Mutating a minibinder against a Rhodococcus ferredoxin

The target is a ferredoxin from Rhodococcus, a member of a family of small electron carriers.

Target sequence: MELRIDRDGCNGYGNCVFAAPDVLDLNPETNIVELVRAVTDSDRGALIEAAADCPVRALTVVDDRD

Starting binder, a helical minibinder of 91 residues: SPLLEKYLRLVRKKASQAEQVERVPDPSEAIRIGRIMKRVLRKMIRKAKEEAAGNPELQEIAREIEEGARIHIGRFSRLIARQEARRRRHQ

Folding the sequences together gives this model.
């Protein structure tokens, strides 16, 4: 499983960081979301929520069926 | 609590975001974004209280998060009302 981030589309709303705070944070200089550690399969639920809560749809969860 | 400190930082960032969403050209899109923002802020209040349960020091931080979140929920509610009025004028 991996997370794709459209960095050009990210507006820095931070809803994704709230949904997946162990995995995501906003870069303090750019205000763009970034991974703070490698993604694991146990993060799937939180990352699906993060993608759903992003109003500009900058996040995509990619797994074996995608 | 590292979790509550992150929530507090995120709530503080919301101060400018209602203005940012107000500038979205399409009223239907601004309304959609505003509704998502309110839902997320309500979740933040609930999760902050759950994290702070049983710990008076953390409960003080959770109260600050709730107060900030409720201010921003009000801002997004007013934004949605303004955009709904704009949408009616253009239909």
């Amino acid at each position: 499983m991996e997370l794709r981030i459209d960095r050009d589309g990210c507006n820095g709303y931070g809803n994704c960081v709230f949904a997946a705070p162990d995995v995501l944070d906003l870069n303090p200089e750019t205000n763009i979301v970034e991974l703070v550690r490698a993604v694991t399969d146990s993060d799937r639920g939180a990352l699906i929520e993060a993608a759903a809560d992003c109003p500009v749809r900058a996040l995509t969860v990619v797994d074996d069926r995608d | 609590s590292p979790l509550l400190e992150k929530y507090l930082r995120l709530v503080r960032k919301k101060a400018s975001q209602a203005e940012q969403v107000e500038r979205v050209p399409d009223p239907s899109e601004a309304i959609r974004i505003g509704r998502i923002m309110k839902r997320v802020l309500r979740k933040m209040i609930r999760k902050a209280k759950e994290e702070a349960a049983g710990n008076p020091e953390l409960q003080e931080i959770a109260r600050e998060i709730e107060e900030g979140a409720r201010i921003h929920i009000g801002r997004f509610s007013r934004l949605i009302a303004r955009q709904e009025a704009r949408r009616r004028r253009h239909q």

The target's site includes Tyr13, Pro21, Pro55 and Arg57 in loops, Asp25 in a strand, and Asn15, Val17, Phe18, Glu49 and Asp53 in helices. The binder meets it with its first two helices. All structures and binding outcomes here are computed, not measured. Each variant mutates the baseline, meaning the best binder so far, and is compared with it.

Is a variant with leucine 3 to methionine, lysine 13 to arginine and lysine 14 to arginine affinity-enhancing, affinity-reducing or neutral? Affinity-reducing, by prediction. All three first-helix positions keep their target partners: Met3 rests on Pro21, Arg13 lies against Leu26 and hydrogen-bonds to Asn31, and Arg14 bonds to Asn15 and the Tyr13 backbone. These unchanged contacts do not explain the decline.

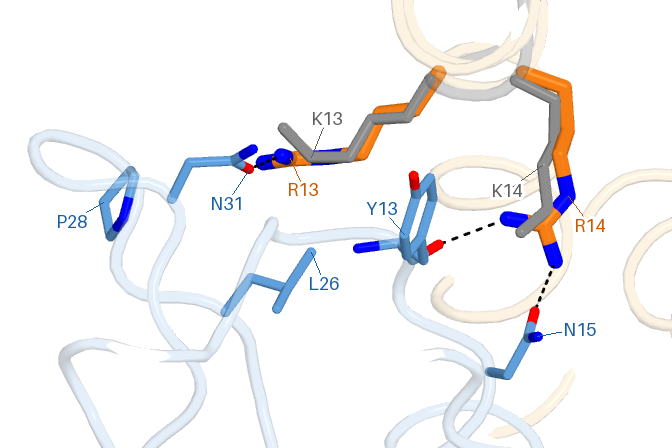
Lysines 13 and 14 to arginine near target Tyr13, Asn15, Leu26 and Asn31, with old side chains gray, new ones orange and target residues blue. Here and below, any dashes link polar atoms that lie close in one sampled model; the text follows the consensus of the predictions, so the two can differ.

Do lysine 6 to arginine, leucine 10 to serine and glutamine 20 to glutamate improve recognition of the target? No, predicted recognition worsens sharply, and no reliable bound structure emerges. In the baseline, Leu10 covers the target's Val17 and Phe18, Lys6 pairs with its Asp25, and Gln20 touches its Tyr13. Small, polar serine plausibly leaves a greasy patch uncovered, though the other mutations may contribute.

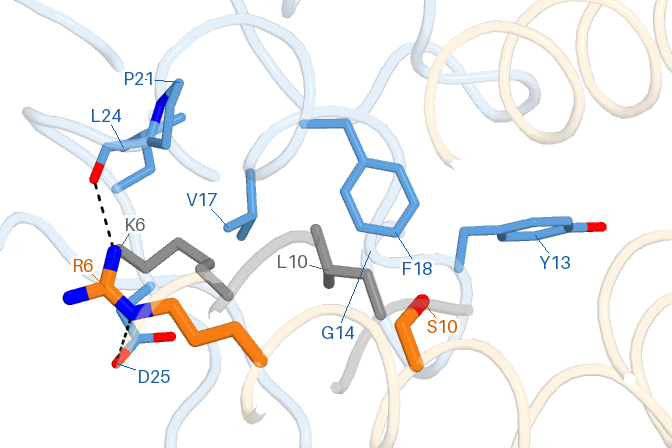
Lysine 6 to arginine and leucine 10 to serine, with target Val17, Phe18, Pro21 and Asp25.

With arginine 9 to tyrosine, glutamine 17 to histidine and isoleucine 33 to threonine, is binding tighter or looser? Much tighter, as modelled, and this becomes the baseline. His17 lies against target Tyr13 without glutamine's backbone hydrogen bonds, while Thr33, in the second helix, keeps target Pro55 and adds Tyr13. Position 9 gives up its salt bridge to target Asp25, and binder Lys6 lets go of target Pro21 and Leu24. A snugger fit around the tyrosine ring may outweigh these losses, but no single mutation can be credited.

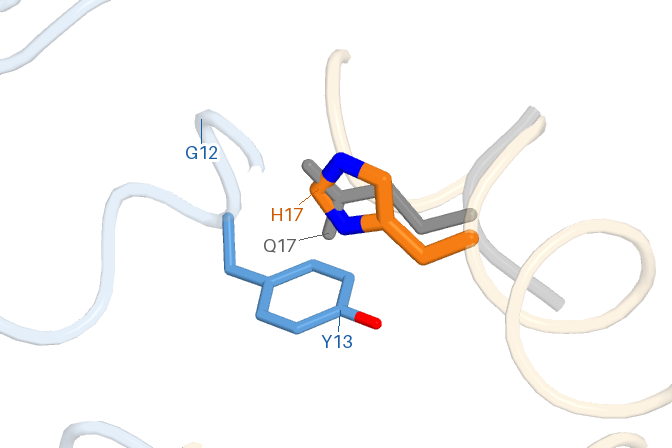
Glutamine 17 to histidine, with target Gly12 and Tyr13.

How does a variant with glutamate 5 to arginine, tyrosine 7 to tryptophan and lysine 47 to histidine fare? Far worse, the prediction says. Position 5 has no lasting target contact either way, and Trp7 and His47 both still touch target Phe18. The larger tryptophan might fit awkwardly there, but the contacts show no clear cause.

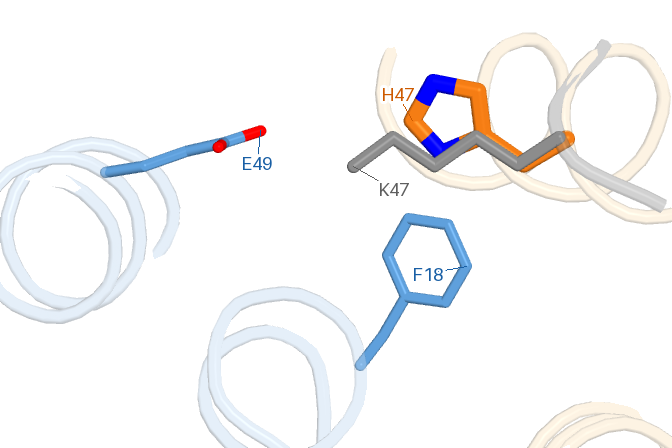
Lysine 47 to histidine, with target Phe18 and Glu49.

Does binding get worse or better with lysine 13 to leucine, glutamate 29 to tyrosine and methionine 37 to leucine? Much worse, by prediction. Leu13 only grazes the target, losing the hydrogen bond to Asn31, and binder Lys14 loses its bond to target Asn15. Leu37 still meets target Tyr13. Glu29 hardly reached the target, whereas Tyr29 bonds to its Asn11 and Tyr13 and leans on Val56, so new contacts alone do not guarantee a gain.

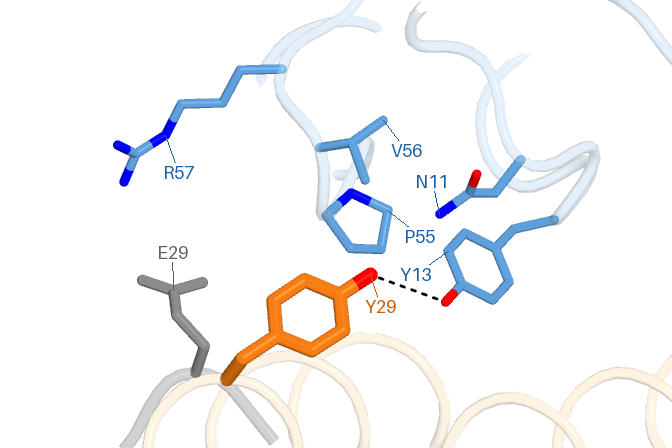
Glutamate 29 to tyrosine, with target Asn11, Tyr13, Val56 and Arg57.

Do proline 2 to alanine, lysine 13 to alanine and lysine 47 to histidine strengthen the binder's hold? Yes, predicted binding strengthens, and all three carry forward. Position 2 stays off the target, His47 keeps target Phe18, and Ala13 abandons target Leu26 and Asn31, which therefore look dispensable. Alanine favors helices, which might help, but the contacts do not account for the gain. His47 also appeared alongside Arg5 and Trp7, so that earlier loss probably came from them.

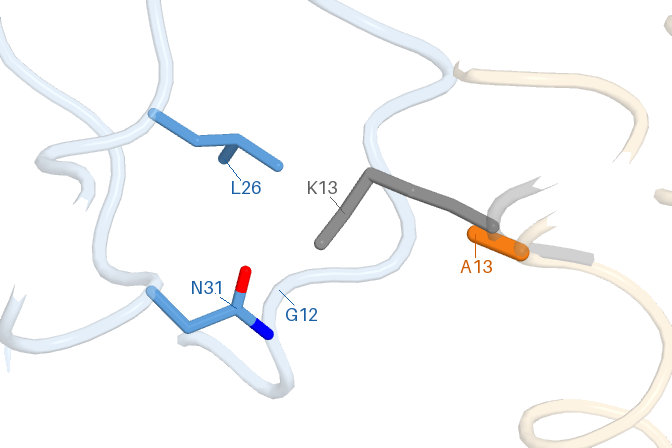
Lysine 13 to alanine, with target Gly12, Leu26 and Asn31.

How should tyrosine 9 to arginine, glutamate 50 to arginine and alanine 81 to valine be classed? As neutral in predicted affinity, so the baseline stays. The restored Arg9 merely brushes target Asp25, and binder Lys6 regains a bond to the target's Pro21 backbone. Position 50 and third-helix position 81 remain away from the interface. This suggests that Tyr9 mattered less to the earlier gain than His17 or Thr33.

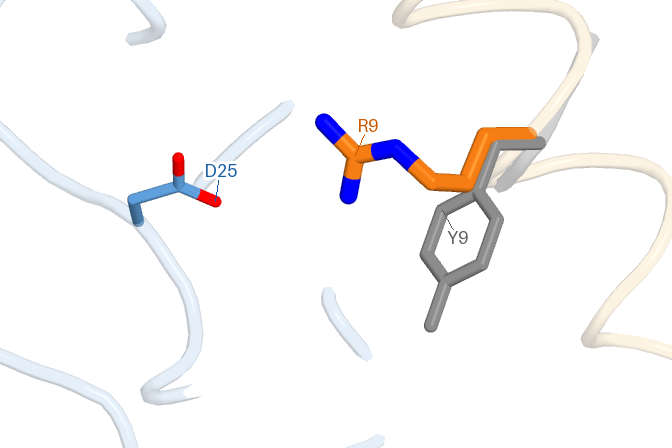
Tyrosine 9 to arginine, with target Asp25.

Is recognition improved by leucine 3 to phenylalanine, glutamate 29 to arginine and valine 40 to glutamate? No, it is predicted to fall steeply, with no dependable placement of the binder. Baseline Val40 sits against target Asn15 and Asp53, so glutamate would bring acid next to acid. Arg29 could likewise repel target Arg57, and Phe3 adds bulk beside target Pro21. Any of these might be responsible.

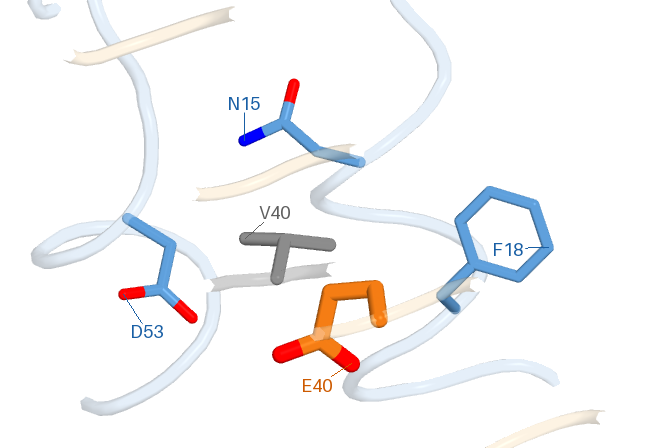
Valine 40 to glutamate, with target Asn15, Phe18 and Asp53.

Do lysine 6 to arginine, tyrosine 7 to tryptophan and glutamate 84 to lysine make a tighter or a looser binder? A looser one, as computed. Arg6 trades the salt bridge with target Asp25 for a hydrogen bond to the Pro21 backbone. Trp7 stays on target Phe18, binder Leu10 slips off target Gly14, and position 84 remains out of contact. The bulkier side chains may seat the first helix less well.

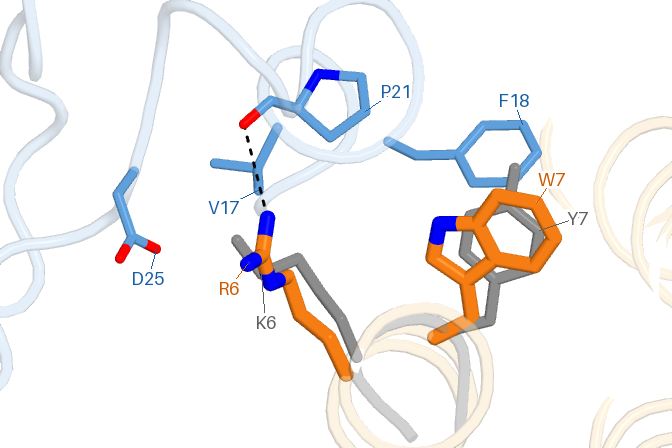
Lysine 6 to arginine and tyrosine 7 to tryptophan, with target Val17, Phe18, Pro21 and Asp25.

How does the binder fare with leucine 3 to alanine, glutamate 29 to isoleucine and arginine 39 to histidine? Far worse in the prediction, which finds no convincing complex. Baseline Arg39 forms a salt bridge with target Asp53, something the shorter, mostly uncharged histidine is unlikely to preserve. Alanine also offers target Pro21 less surface than leucine, and position 29 loses its charge near target Arg57.

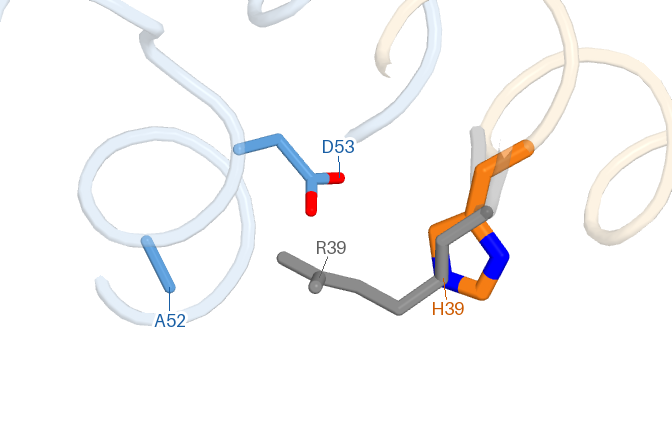
Arginine 39 to histidine, with target Ala52 and Asp53.

Is binding worse or better after tyrosine 7 to phenylalanine, leucine 10 to proline and histidine 17 to phenylalanine? Much worse, most likely, and the modelled arrangement is uncertain. Proline disrupts helices and would replace a leucine spanning target Gly14, Val17 and Phe18. In the current baseline, His17 hydrogen-bonds to the target's Gly12 backbone, which a phenylalanine side chain cannot do. Losing the hydroxyl at position 7 seems the mildest change.

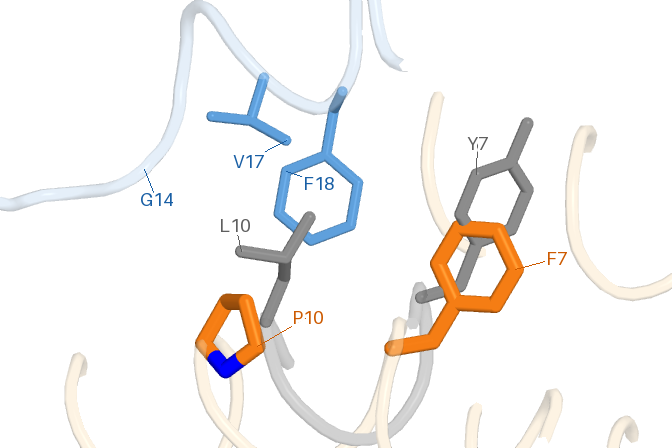
Leucine 10 to proline and tyrosine 7 to phenylalanine, with target Gly14, Val17 and Phe18.

Is the hold strengthened by histidine 17 to alanine, glutamate 29 to glutamine and valine 40 to isoleucine? No, predicted binding is far weaker, and the binder finds no well-defined position. Alanine removes the ring that meets target Gly12 and Tyr13. Isoleucine may crowd target Asn15 and Asp53, while glutamine neutralizes a residue at the interface's edge. Their effects cannot be separated.

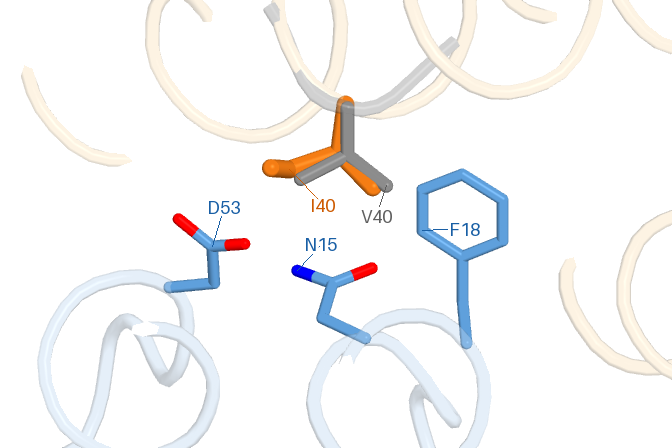
Valine 40 to isoleucine, with target Asn15, Phe18 and Asp53.

Do tyrosine 7 to leucine, lysine 43 to leucine and histidine 47 to alanine enhance affinity, reduce it or leave it alone? They greatly reduce predicted affinity. All three still touch target Phe18, but Leu43 cannot make lysine's salt bridges to target Glu49 and Asp53. Binder Leu3 and Leu10 also lose target Pro21 and Val17, respectively. A new salt bridge from binder Glu29 to target Arg57 apparently cannot compensate.

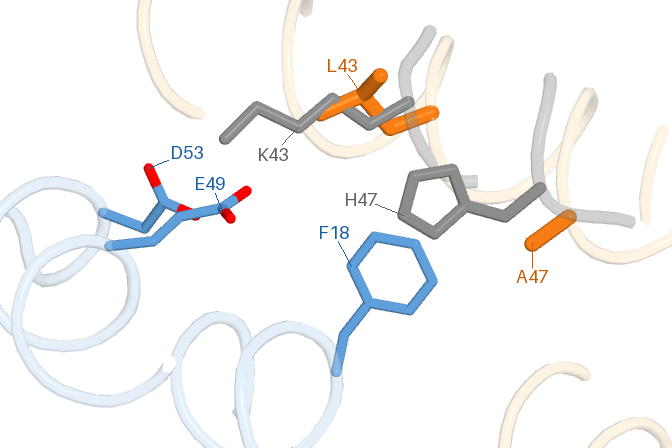
Lysine 43 to leucine and histidine 47 to alanine, with target Phe18, Glu49 and Asp53.

Do valine 21 to methionine, arginine 32 to tryptophan and isoleucine 36 to histidine improve recognition? No, computed recognition is far poorer. Met21 loses valine's contact with target Tyr13. Trp32 keeps the bond to the target's Pro55 backbone, adds packing there and removes a positive charge near its Arg57, while His36 retains target Asp53 and Pro55. The lost contact or the more polar residue at 36 may matter, but much here looks favorable, leaving the drop largely unexplained.

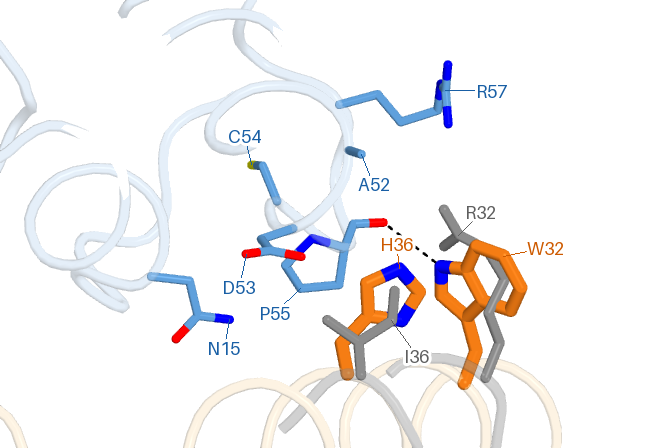
Isoleucine 36 to histidine and arginine 32 to tryptophan, with target Asp53, Pro55 and Arg57.

Is a variant with lysine 6 to glycine, arginine 32 to asparagine and isoleucine 36 to leucine tighter or looser? Far looser, by prediction, with no trustworthy binding geometry. Glycine removes the salt bridge to target Asp25 and may loosen the first helix. Asparagine may be too short to reach the target's Pro55 backbone, and leucine reshapes the surface facing its Asp53 and Pro55.

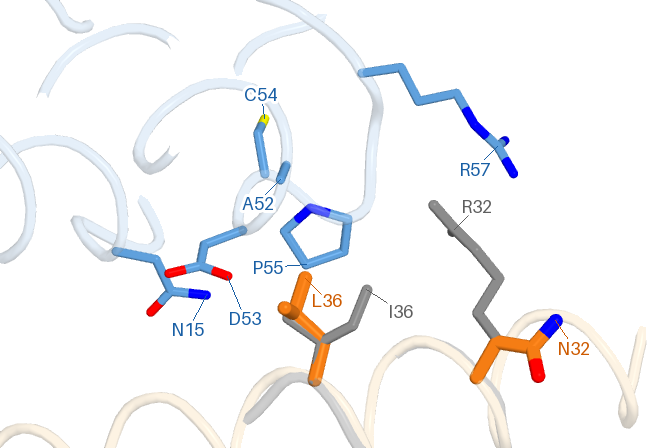
Isoleucine 36 to leucine and arginine 32 to asparagine near target Asp53, Pro55 and Arg57, with the variant laid onto the earlier design's pose.

How do lysine 6 to isoleucine, arginine 32 to tryptophan and isoleucine 36 to lysine fare? Much worse, as modelled. Ile6 forfeits target Asp25 and only skims target Val17 and Pro21. Trp32 again lies against target Pro55, and Lys36 keeps isoleucine's partners while adding a bond to the target's Ala52 backbone. The lost salt bridge is one suspect, though positions 32 and 36 have also done badly whenever changed together.

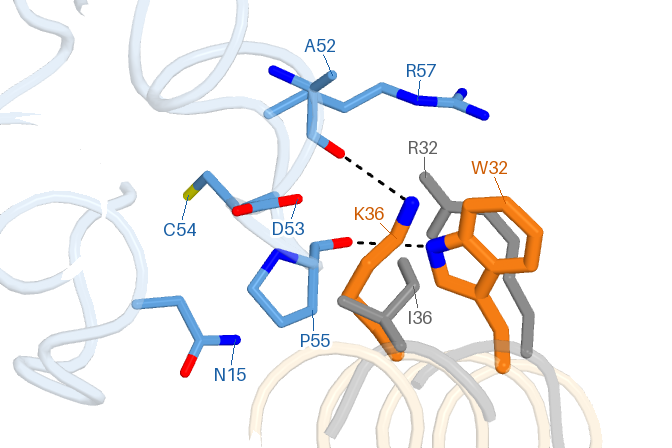
Isoleucine 36 to lysine and arginine 32 to tryptophan, with target Ala52, Asp53 and Pro55.

Does binding get worse or better with histidine 17 to asparagine, threonine 33 to isoleucine and histidine 47 to lysine? It is expected to get far worse. Asn17 touches target Tyr13 but loses the Gly12 backbone bond, and binder Leu10 leaves target Gly14. Yet Ile33 reaches target Tyr13, and Lys47 gains a salt bridge to target Glu49. The result supports keeping His17, Thr33 and His47 as a set, without showing which matters most.

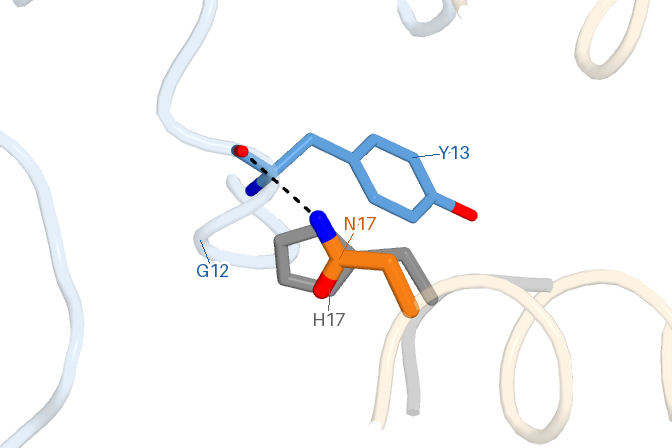
Histidine 17 to asparagine, with target Gly12 and Tyr13.

Do tyrosine 7 to tryptophan, glutamate 29 to glycine and lysine 43 to isoleucine strengthen the hold? No, predicted binding weakens greatly, and the binder docks differently. Trp7 moves from target Phe18 to Tyr13 and Asn15, Gly29 has no stable contact, and Ile43 just brushes target Gly12 and Leu26. Losing lysine's salt bridges to target Glu49 and Asp53 may remove an anchor for the original orientation.

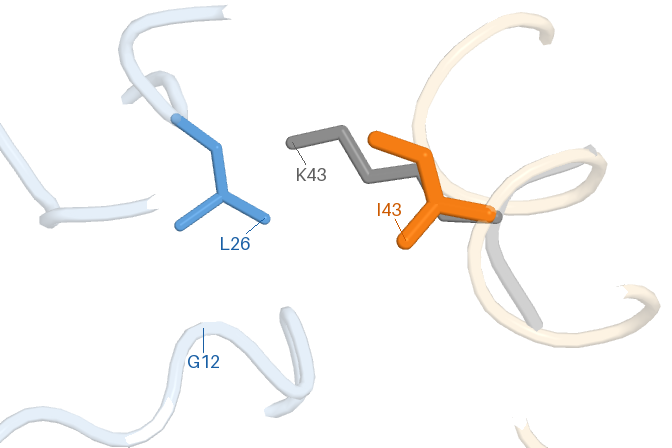
Lysine 43 to isoleucine near target Gly12 and Leu26, with the old binder laid onto the new pose.

The best design overall carries proline 2 to alanine, arginine 9 to tyrosine, lysine 13 to alanine, glutamine 17 to histidine, isoleucine 33 to threonine and lysine 47 to histidine. It is predicted to bind far better than the start, with a confidently modelled interface.

Final binder: SALLEKYLYLVRAKASHAEQVERVPDPSEAIRTGRIMKRVLRKMIRHAKEEAAGNPELQEIAREIEEGARIHIGRFSRLIARQEARRRRHQ

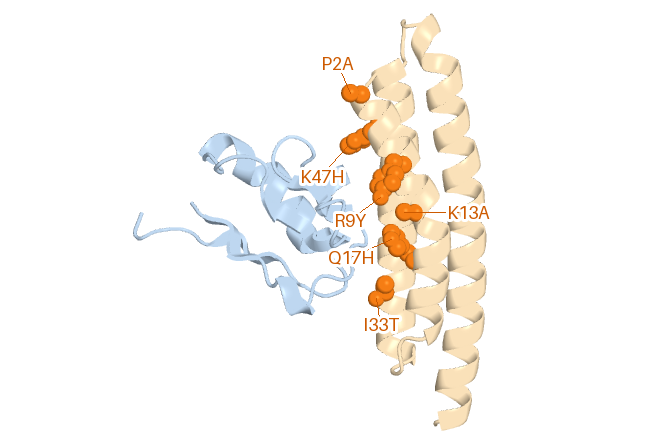
The whole final complex, with the target pale blue, the binder pale orange and side chains that differ from the start as orange spheres.

What does this target want from a binder? Mutations came in groups, so preferences at single positions are inferences. The predictions favor enclosing its exposed aromatic rings: Tyr13 with binder His17, Val21 and Met37, and Phe18 with binder Tyr7, Leu10, Lys43, Met44 and His47. They favor compact side chains at binder Thr33, Ile36 and Val40, along the target's Pro55, Asp53 and Asn15, and a leucine at position 3 against its Pro21.

They also favor long, positive side chains facing the target's acids: Lys6 for Asp25, Arg39 for Asp53, and Lys43 for Glu49 and Asp53. Binder Lys14, His17 and Arg32 supply hydrogen bonds to the target's loop backbone, while positions 9 and 13 appear to need no contact. The predictions argue against tryptophan at binder position 7, serine or proline at 10, an acid at 40, and removing the charge at 6, 39 or 43. Variants replacing binder Glu29 all do poorly too, although it hardly touches the target.